# Side-chain changes in a minibinder against a LuxR family regulator

The target is a LuxR family transcriptional regulator from Actinomycetes, and the sequence used may represent only part of the full protein.

Target sequence: MSTQDASSPRTTRIIIVDDDPIVREVLTTALGSETDIEVIATAANGAEAVDVVHARTVDVVLMDVQMPVLDGVAATSRILALGGGTRVLLLTTFDDDSFLDGGLAAGASGFLLKTTPPERIAEAIRTVRAGGKVLSPGPTSRVLDRYVRGQSPRVASTEDLDLSEREQEVLRLLCQARTNHQIARRMNIADTTVKTHVSSIMRKMGVGNRLEIVVEAHRRGLGG

Starting binder, 64 residues: PSLSSVMDKIVEAESVEELRGLREEFYRLRAAITEEEFADLMREMLAKYGQRFFEKIMFFEQLQ

Modelled complex:
Amino acid sequence: MSTQDASSPRTTRIIIVDDDPIVREVLTTALGSETDIEVIATAANGAEAVDVVHARTVDVVLMDVQMPVLDGVAATSRILALGGGTRVLLLTTFDDDSFLDGGLAAGASGFLLKTTPPERIAEAIRTVRAGGKVLSPGPTSRVLDRYVRGQSPRVASTEDLDLSEREQEVLRLLCQARTNHQIARRMNIADTTVKTHVSSIMRKMGVGNRLEIVVEAHRRGLGG
Amino acid sequence: PSLSSVMDKIVEAESVEELRGLREEFYRLRAAITEEEFADLMREMLAKYGQRFFEKIMFFEQLQ
């Protein structure tokens, strides 16, 4: 048995898996500034990611959840089945809470939002490499605060929204980064009922997705 | 208009509507260049704006 273990940790070898070339290139460049992290490859789908992990030494995979061909949950299962010690850190969008339970069940070491600042992503990679878990995929308030400050301020107003009591409570929990399932459990209502409330809130606020709900709520002074 | 100038506008945008309005032109211009040219441009934008560009472009990618 060799006693020549590295006396200092070697660089953490990662791959970035996302079907969007923007994500692949921005993360590669941003993480490439970390001296202890090396992006050794990128992949456009889960099947490519499995092939890379099979052929090369990969410590951590940054894996988008929603991809064509083979999604990140299925890819996580296949990578872990290879048995090589590779860990998976899933990346998700602000609106995508449907894969959380599946990803954890498949054995992912954690979840992050794609907008998580690069230094936080690097910290998560180091944690996961060391055997820890990163299980907080909620939105980053600092990212939202900076984006909201870059927009023209509006006077806080609830006059045009006409939100019901249920919708107001759903909005409050959305602004606390709760998933639809978490909201449903807290309000003791069905997941489908929460989805209906979120759709109604989107319509009343004139926005097209959950991230935009939270941004508009902060702009109106409702996101407290 | 170049893809570089559209990316400048993405960083400078002050509203979600402004960002959403840039998506069609961005992807049209993106389709007209190679992967290598796109990677070079992304490196230039990250060098120019740093984390401001990272945050804006990752948010932009998530819009409809």

The site on the target includes a helix running from Ile22 to Ala30, largely nonpolar apart from Glu25. Beside it lie the loop from Lys114 to Pro117, the helix that follows, and another helix bearing Val143, Arg146 and Tyr147.

All structures and changes in binding described here are computed predictions, not measurements. Each design makes one change to the current lead, the best design up to that point, and is compared with it.

## Positions across binder helices 2, 3 and 4

The first design changes alanine 39 to serine in helix 3. The starting binder has no reliable placement on the target, so the alanine has no assignable contacts. The design ranks about the same and is not kept. With the added hydroxyl, the placement remains unresolved.

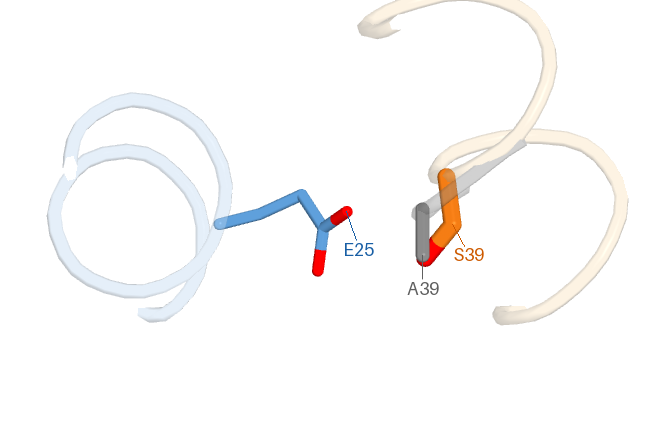
Binder alanine 39 to serine, with the old side chain in gray, the new one in orange and target Glu25 in blue. These views use one predicted model apiece and draw its polar contacts as dashes; a bond that most other predictions lack is treated as absent in the text.

In helix 4, the change is phenylalanine 59 to lysine, again at a position without defined partners. The calculation is indifferent, and phenylalanine stays. Because neither version docks convincingly, the tie says little about whether a ring or a charge suits this position in a formed interface.

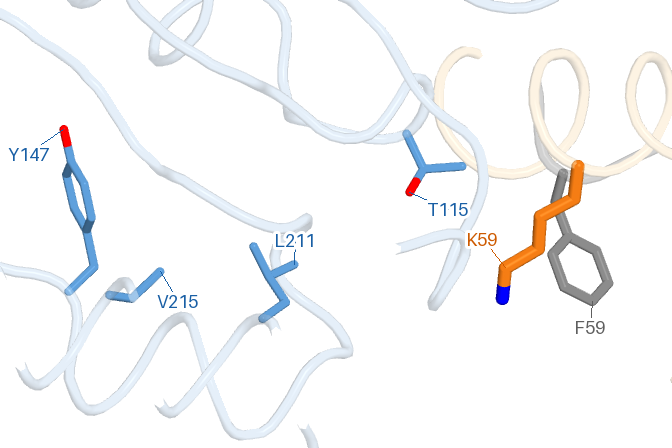
Binder phenylalanine 59 to lysine, with target Thr115, Tyr147, Leu211 and Val215.

Changing arginine 30 to isoleucine replaces a charged helix 2 residue, whose partners are likewise unknown, with a branched hydrocarbon. The design ranks worse and is set aside. It still has no dependable placement, so contacts cannot explain the decline.

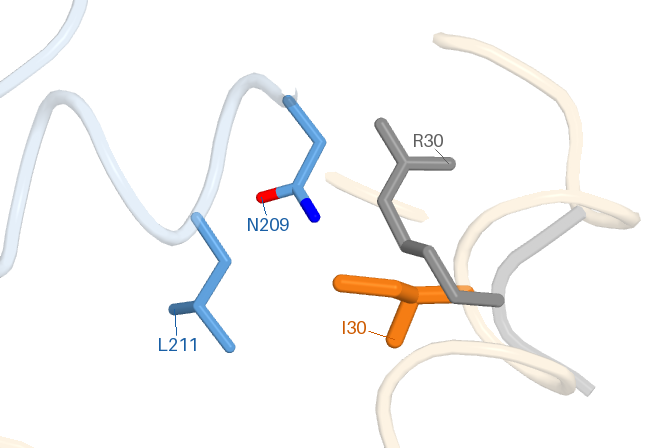
Binder arginine 30 to isoleucine, with the old binder laid onto the new pose and target Asn209 and Leu211 drawn.

The next design changes glutamate 35 to serine in helix 3, where the glutamate has no established contacts. It ranks far better and becomes the current lead. The binder now adopts a defined pose, in which Ser35 only grazes target Glu25. So slight a contact is unlikely to supply the gain. More plausibly, a small neutral side chain removes repulsion between two carboxylates and lets helix 3 approach the target.

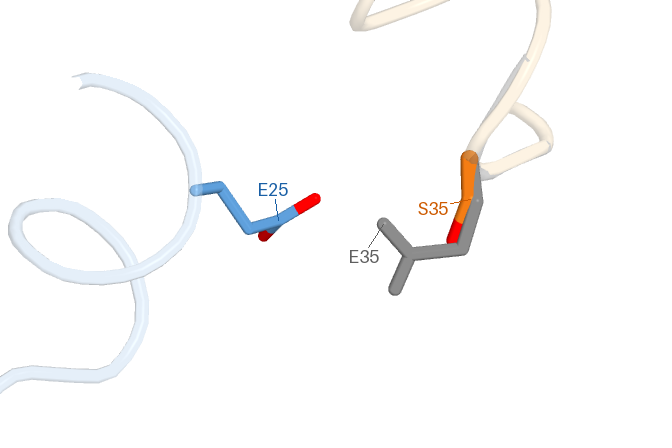
Binder glutamate 35 to serine near target Glu25, with the old binder laid onto the new pose.

## The face against the target's Ile22 to Ala30 helix

Binder Ile57, in helix 4, rests against target Val26. Changing isoleucine 57 to leucine is predicted to destabilize the complex, and isoleucine is retained. Leucine still meets Val26, but the binder shifts. Its Phe54, Met58 and Glu61 gain contacts with target Ala30, Thr115 and Ile22, respectively. Hydrogen bonds from binder Tyr27 to target Asp20 and from binder Gln51 to the target Thr115 backbone disappear, as does the contact of binder Glu55 with Thr115. Moving the side-chain branch may alter how helix 4 sits, although these mixed gains and losses identify no clear cause.

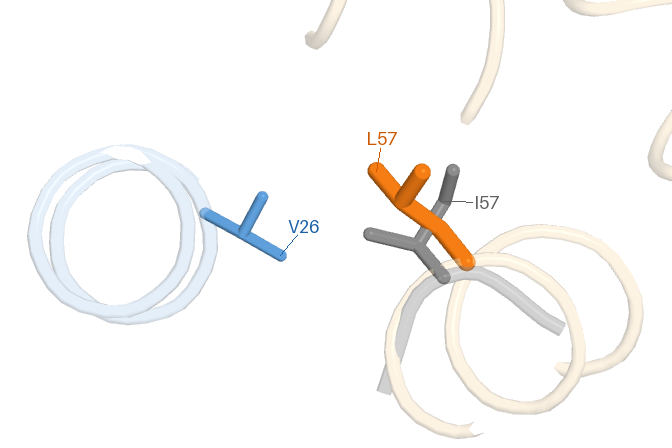
Binder isoleucine 57 to leucine near target Val26, with the old binder laid onto the new pose.

In helix 3, binder Phe38 lies against target Glu25. The change of phenylalanine 38 to glutamine is strongly disfavored by the calculation and is dropped. The binder no longer has a credible position on the target. The ring probably provides a broad nonpolar surface that seats helix 3, and it may also support the binder's own fold. A flexible, polar amide would serve neither purpose well.

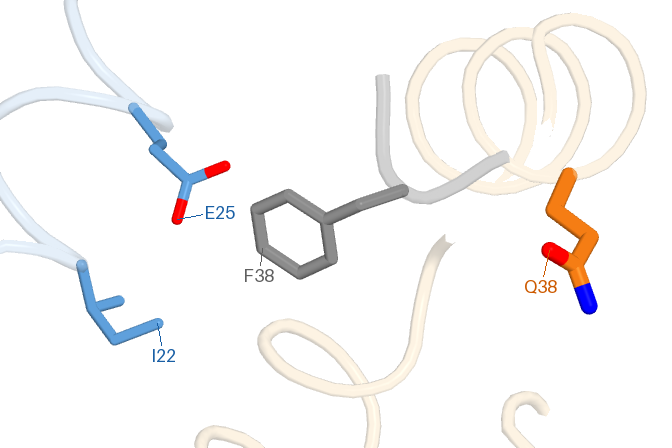
Binder phenylalanine 38 to glutamine, with the variant laid onto the earlier pose beside target Ile22 and Glu25.

Binder Glu61, in helix 4, forms a salt bridge with target Lys114 and sits close to target Asp18, Asp19 and Asp64. Changing glutamate 61 to leucine is predicted to stabilize the complex, and the change joins Ser35 in the current lead. Leucine nestles against target Ile22 and Val23. The pose shifts, bringing binder Phe38 onto target Ile22 and binder Phe54 onto target Ala30 and Ile121.

Relief from the acidic cluster, together with new nonpolar packing, apparently outweighs the lost salt bridge. This design also gives up the same binder Tyr27, Gln51 and Glu55 contacts as the Leu57 design, which suggests that they are dispensable.

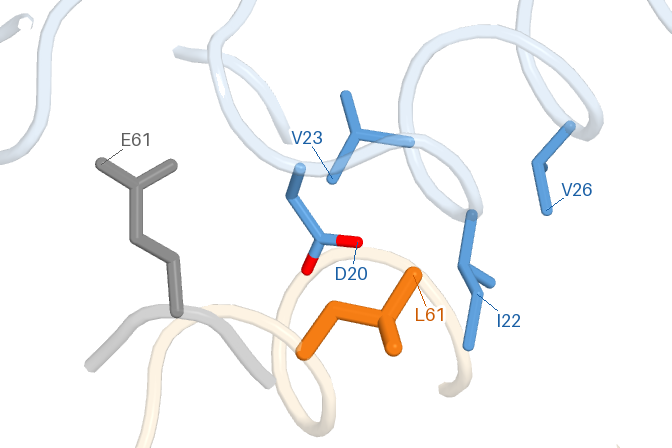
Binder glutamate 61 to leucine, with the old binder laid onto the new pose and target Asp20, Ile22, Val23 and Val26 drawn.

Binder Met58 spans two parts of the target, touching Val26 and Leu27 on the helix and Lys114 and Thr115 on the loop. The design changing methionine 58 to tryptophan ranks far worse, so methionine stays. Tryptophan contacts target Val23, Leu27, Pro118 and Ile121 and hydrogen bonds to the backbone of target Lys114 and Thr116. The binder moves, and its Leu61 reaches target Val26, while its Leu46, Gln51 and Phe54 lose target Ala30, Pro117 and Val26, respectively. The rigid indole seems to make its own contacts at the cost of displacing its neighbors.

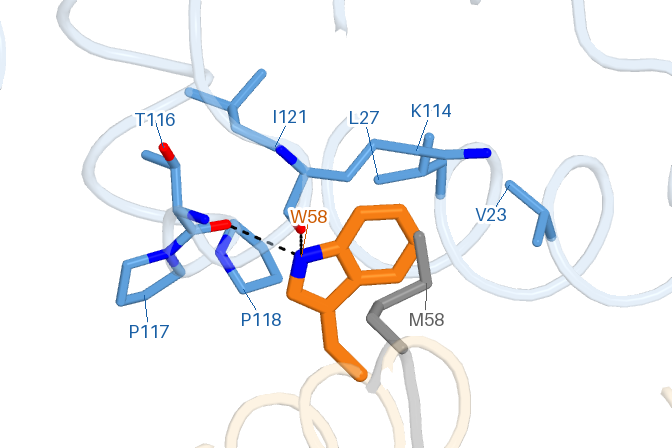
Binder methionine 58 to tryptophan, with target Val23, Leu27, Lys114, Thr116, Pro117, Pro118 and Ile121.

Binder Met42, in helix 3, touches target Val26 and Thr29. Changing methionine 42 to valine is favored by the calculation and is carried forward with Ser35 and Leu61. Valine keeps only the Thr29 contact, but binder Arg43 now also meets that threonine, and binder Glu55 reaches target Val143. A shorter side chain may allow the surrounding surfaces to settle closer together.

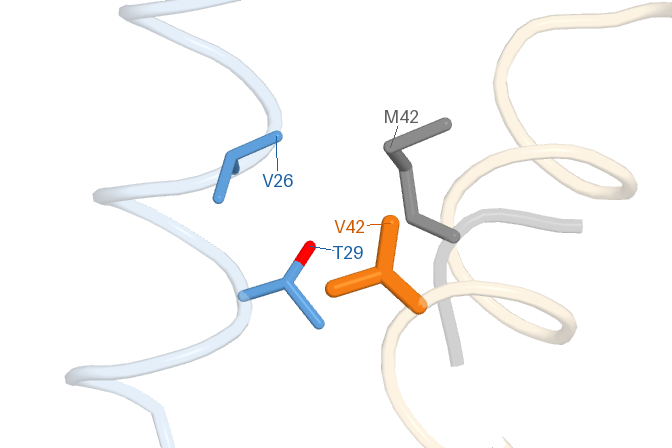
Binder methionine 42 to valine, with target Val26 and Thr29.

## The binder's loops and helix 2

Binder Glu14 lies in a loop that brushes target Tyr147, Gly150 and Gln151. Changing glutamate 14 to glutamine leaves the ranking essentially unchanged, and the current lead stands. Glutamine makes the same marginal contacts, and binder Glu55 gains a salt bridge to target Arg142. The negative charge at position 14 appears to contribute little.

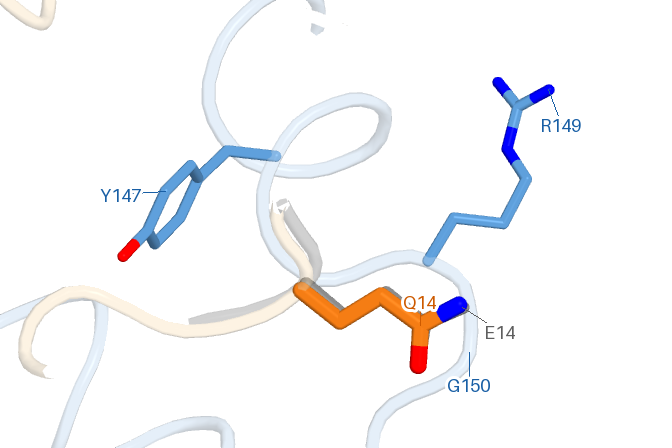
Binder glutamate 14 to glutamine, with the old binder laid onto the new pose and target Tyr147, Arg149 and Gly150 drawn.

Near the binder's C terminus, Leu63 has no persistent partner on the target. With leucine 63 changed to arginine, the design ranks about level and is not adopted. Arginine finds no lasting partner either, which probably explains the tolerance. Elsewhere, binder Tyr27 and Ser35 hydrogen bond to target Asp20 and Glu25, respectively, binder Phe54 meets target Thr115, and binder Glu55 leaves target Val143. These adjustments bring no net predicted benefit.

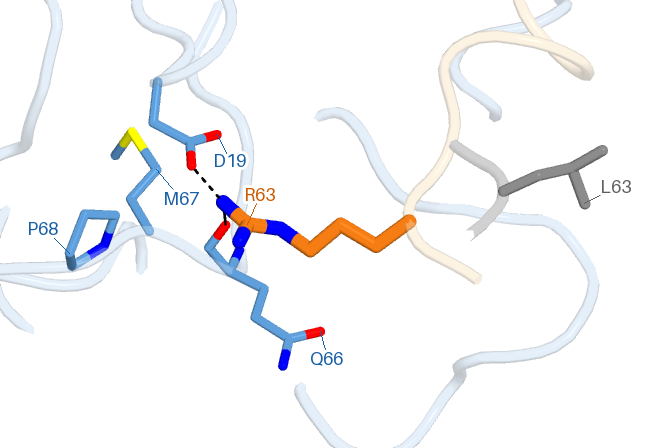
Binder leucine 63 to arginine, with the old binder laid onto the new pose and target Asp19, Gln66, Met67 and Pro68 drawn.

The binder's own Glu25, in helix 2, makes no sustained contact with the target. Changing glutamate 25 to serine is neutral in the calculation, and glutamate remains. Serine also stays clear of the target. The contrast with position 35 suggests that the value of removing an acid depends on what it faces.

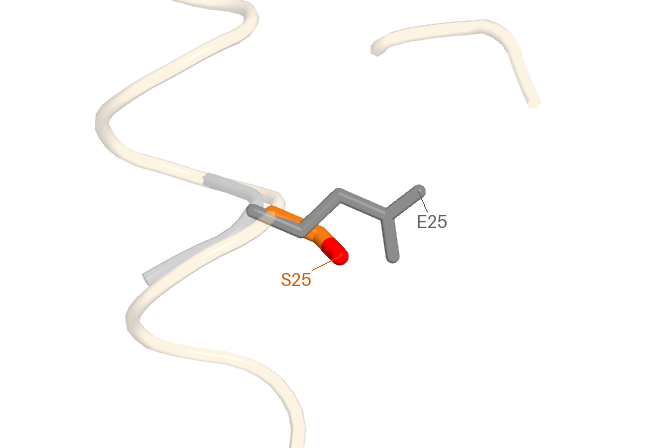
Binder glutamate 25 to serine, with no target residue close enough to be drawn.

Also in helix 2, binder Glu17 lightly touches target Gln151. Changing glutamate 17 to serine has no appreciable effect on predicted stability and is not retained. The shorter side chain loses that touch, which was presumably worth little.

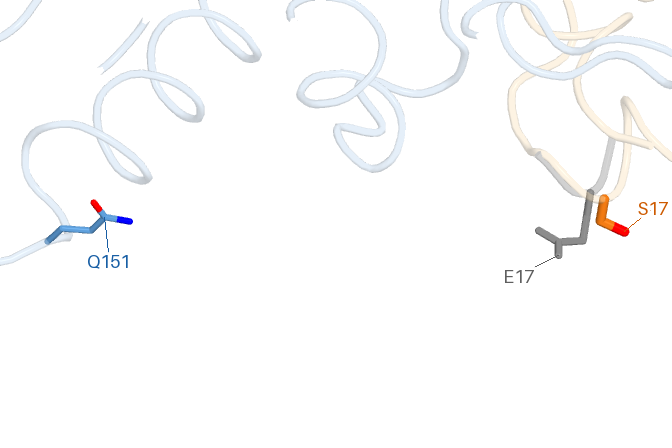
Binder glutamate 17 to serine, with target Gln151.

## Near the target's Lys114 loop and Tyr147 helix

In the current lead, binder Met58 still lies against target Val26, Leu27, Lys114 and Thr115. Changing methionine 58 to leucine is disfavored by the calculation, and methionine is kept. Leucine exchanges target Leu27 for Val23 while preserving the other contacts. Binder Phe54 gains target Thr115, and binder Glu55 loses target Val143. Taken with the tryptophan design, this suggests that hydrophobicity alone is insufficient and that a flexible, unbranched chain better fits the space between helix and loop.

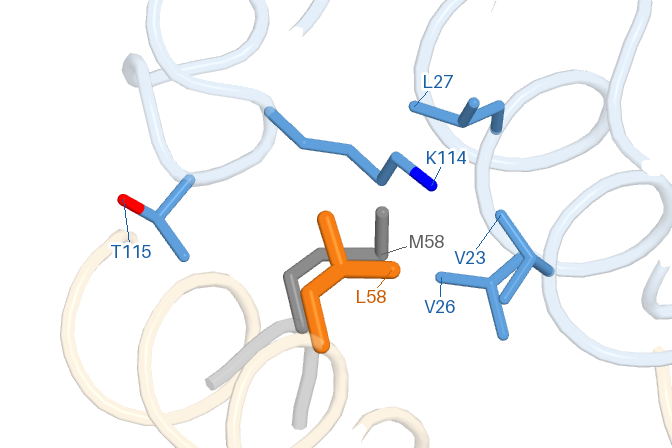
Binder methionine 58 to leucine, with target Val23, Val26, Leu27, Lys114 and Thr115.

Changing glutamate 14 to lysine reverses the charge of the binder residue that skims target Tyr147, Gly150 and Gln151. The design ranks about the same and does not replace the current lead. Lysine keeps only a faint contact with Tyr147. Binder Phe54 trades target Pro117 for Thr115, and binder Glu55 parts from target Val143. Acidic, neutral and basic residues all fare alike here, consistent with a peripheral position.

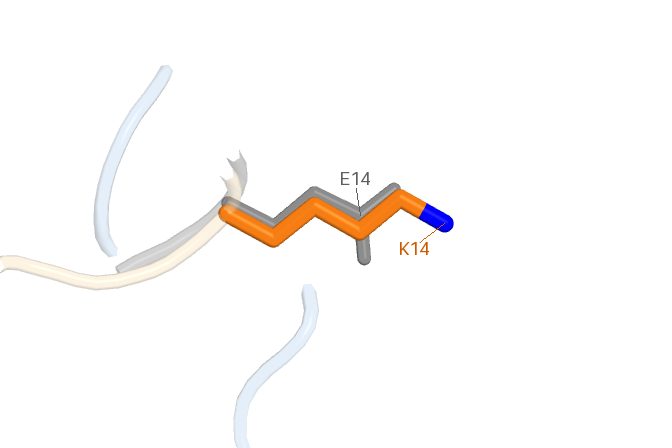
Binder glutamate 14 to lysine, with the old binder laid onto the new pose and no target residue close enough to be drawn.

## The assembled interface

The best design combines glutamate 35 to serine, methionine 42 to valine and glutamate 61 to leucine. It ranks far better than the start, and its interface is predicted with confidence.

Final sequence: PSLSSVMDKIVEAESVEELRGLREEFYRLRAAITSEEFADLVREMLAKYGQRFFEKIMFFLQLQ

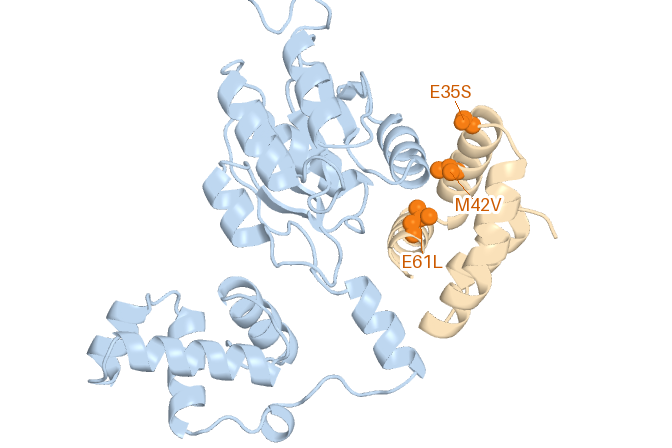
The whole final complex, with the target in pale blue, the binder in pale orange and the side chains that differ from the start as orange spheres.

The predictions favor a mostly nonpolar binder face covering the target's Ile22 to Ala30 helix and the adjacent loop. Among the residues compared, they prefer aromatic phenylalanine at binder position 38, compact valine at 42, isoleucine at 57, flexible methionine at 58 and leucine at 61. At position 35, near target Glu25, they prefer small, neutral serine.

Other contacts appear in the model, although their contributions are not isolated. Binder Phe54 bridges target Val26, Leu27 and Ala30 to Thr116, Pro117, Pro118 and Ile121. Binder Phe26, Tyr27 and Arg30 surround target Ile22, while binder Leu19, Lys56 and Phe59 meet target Tyr147. Salt bridges join binder Arg30 to target Glu25 and binder Glu55 to target Arg146.

The calculations argue against acids facing target Glu25 or the cluster of Asp18, Asp19 and Asp64, against a polar amide at binder position 38, and against bulky or branched replacements at 58. The changes tried at peripheral binder positions 14, 17, 25 and 63 make little difference. The predicted gains appear to come from removing like-charge repulsion and fitting side-chain shape to the target's nonpolar surface.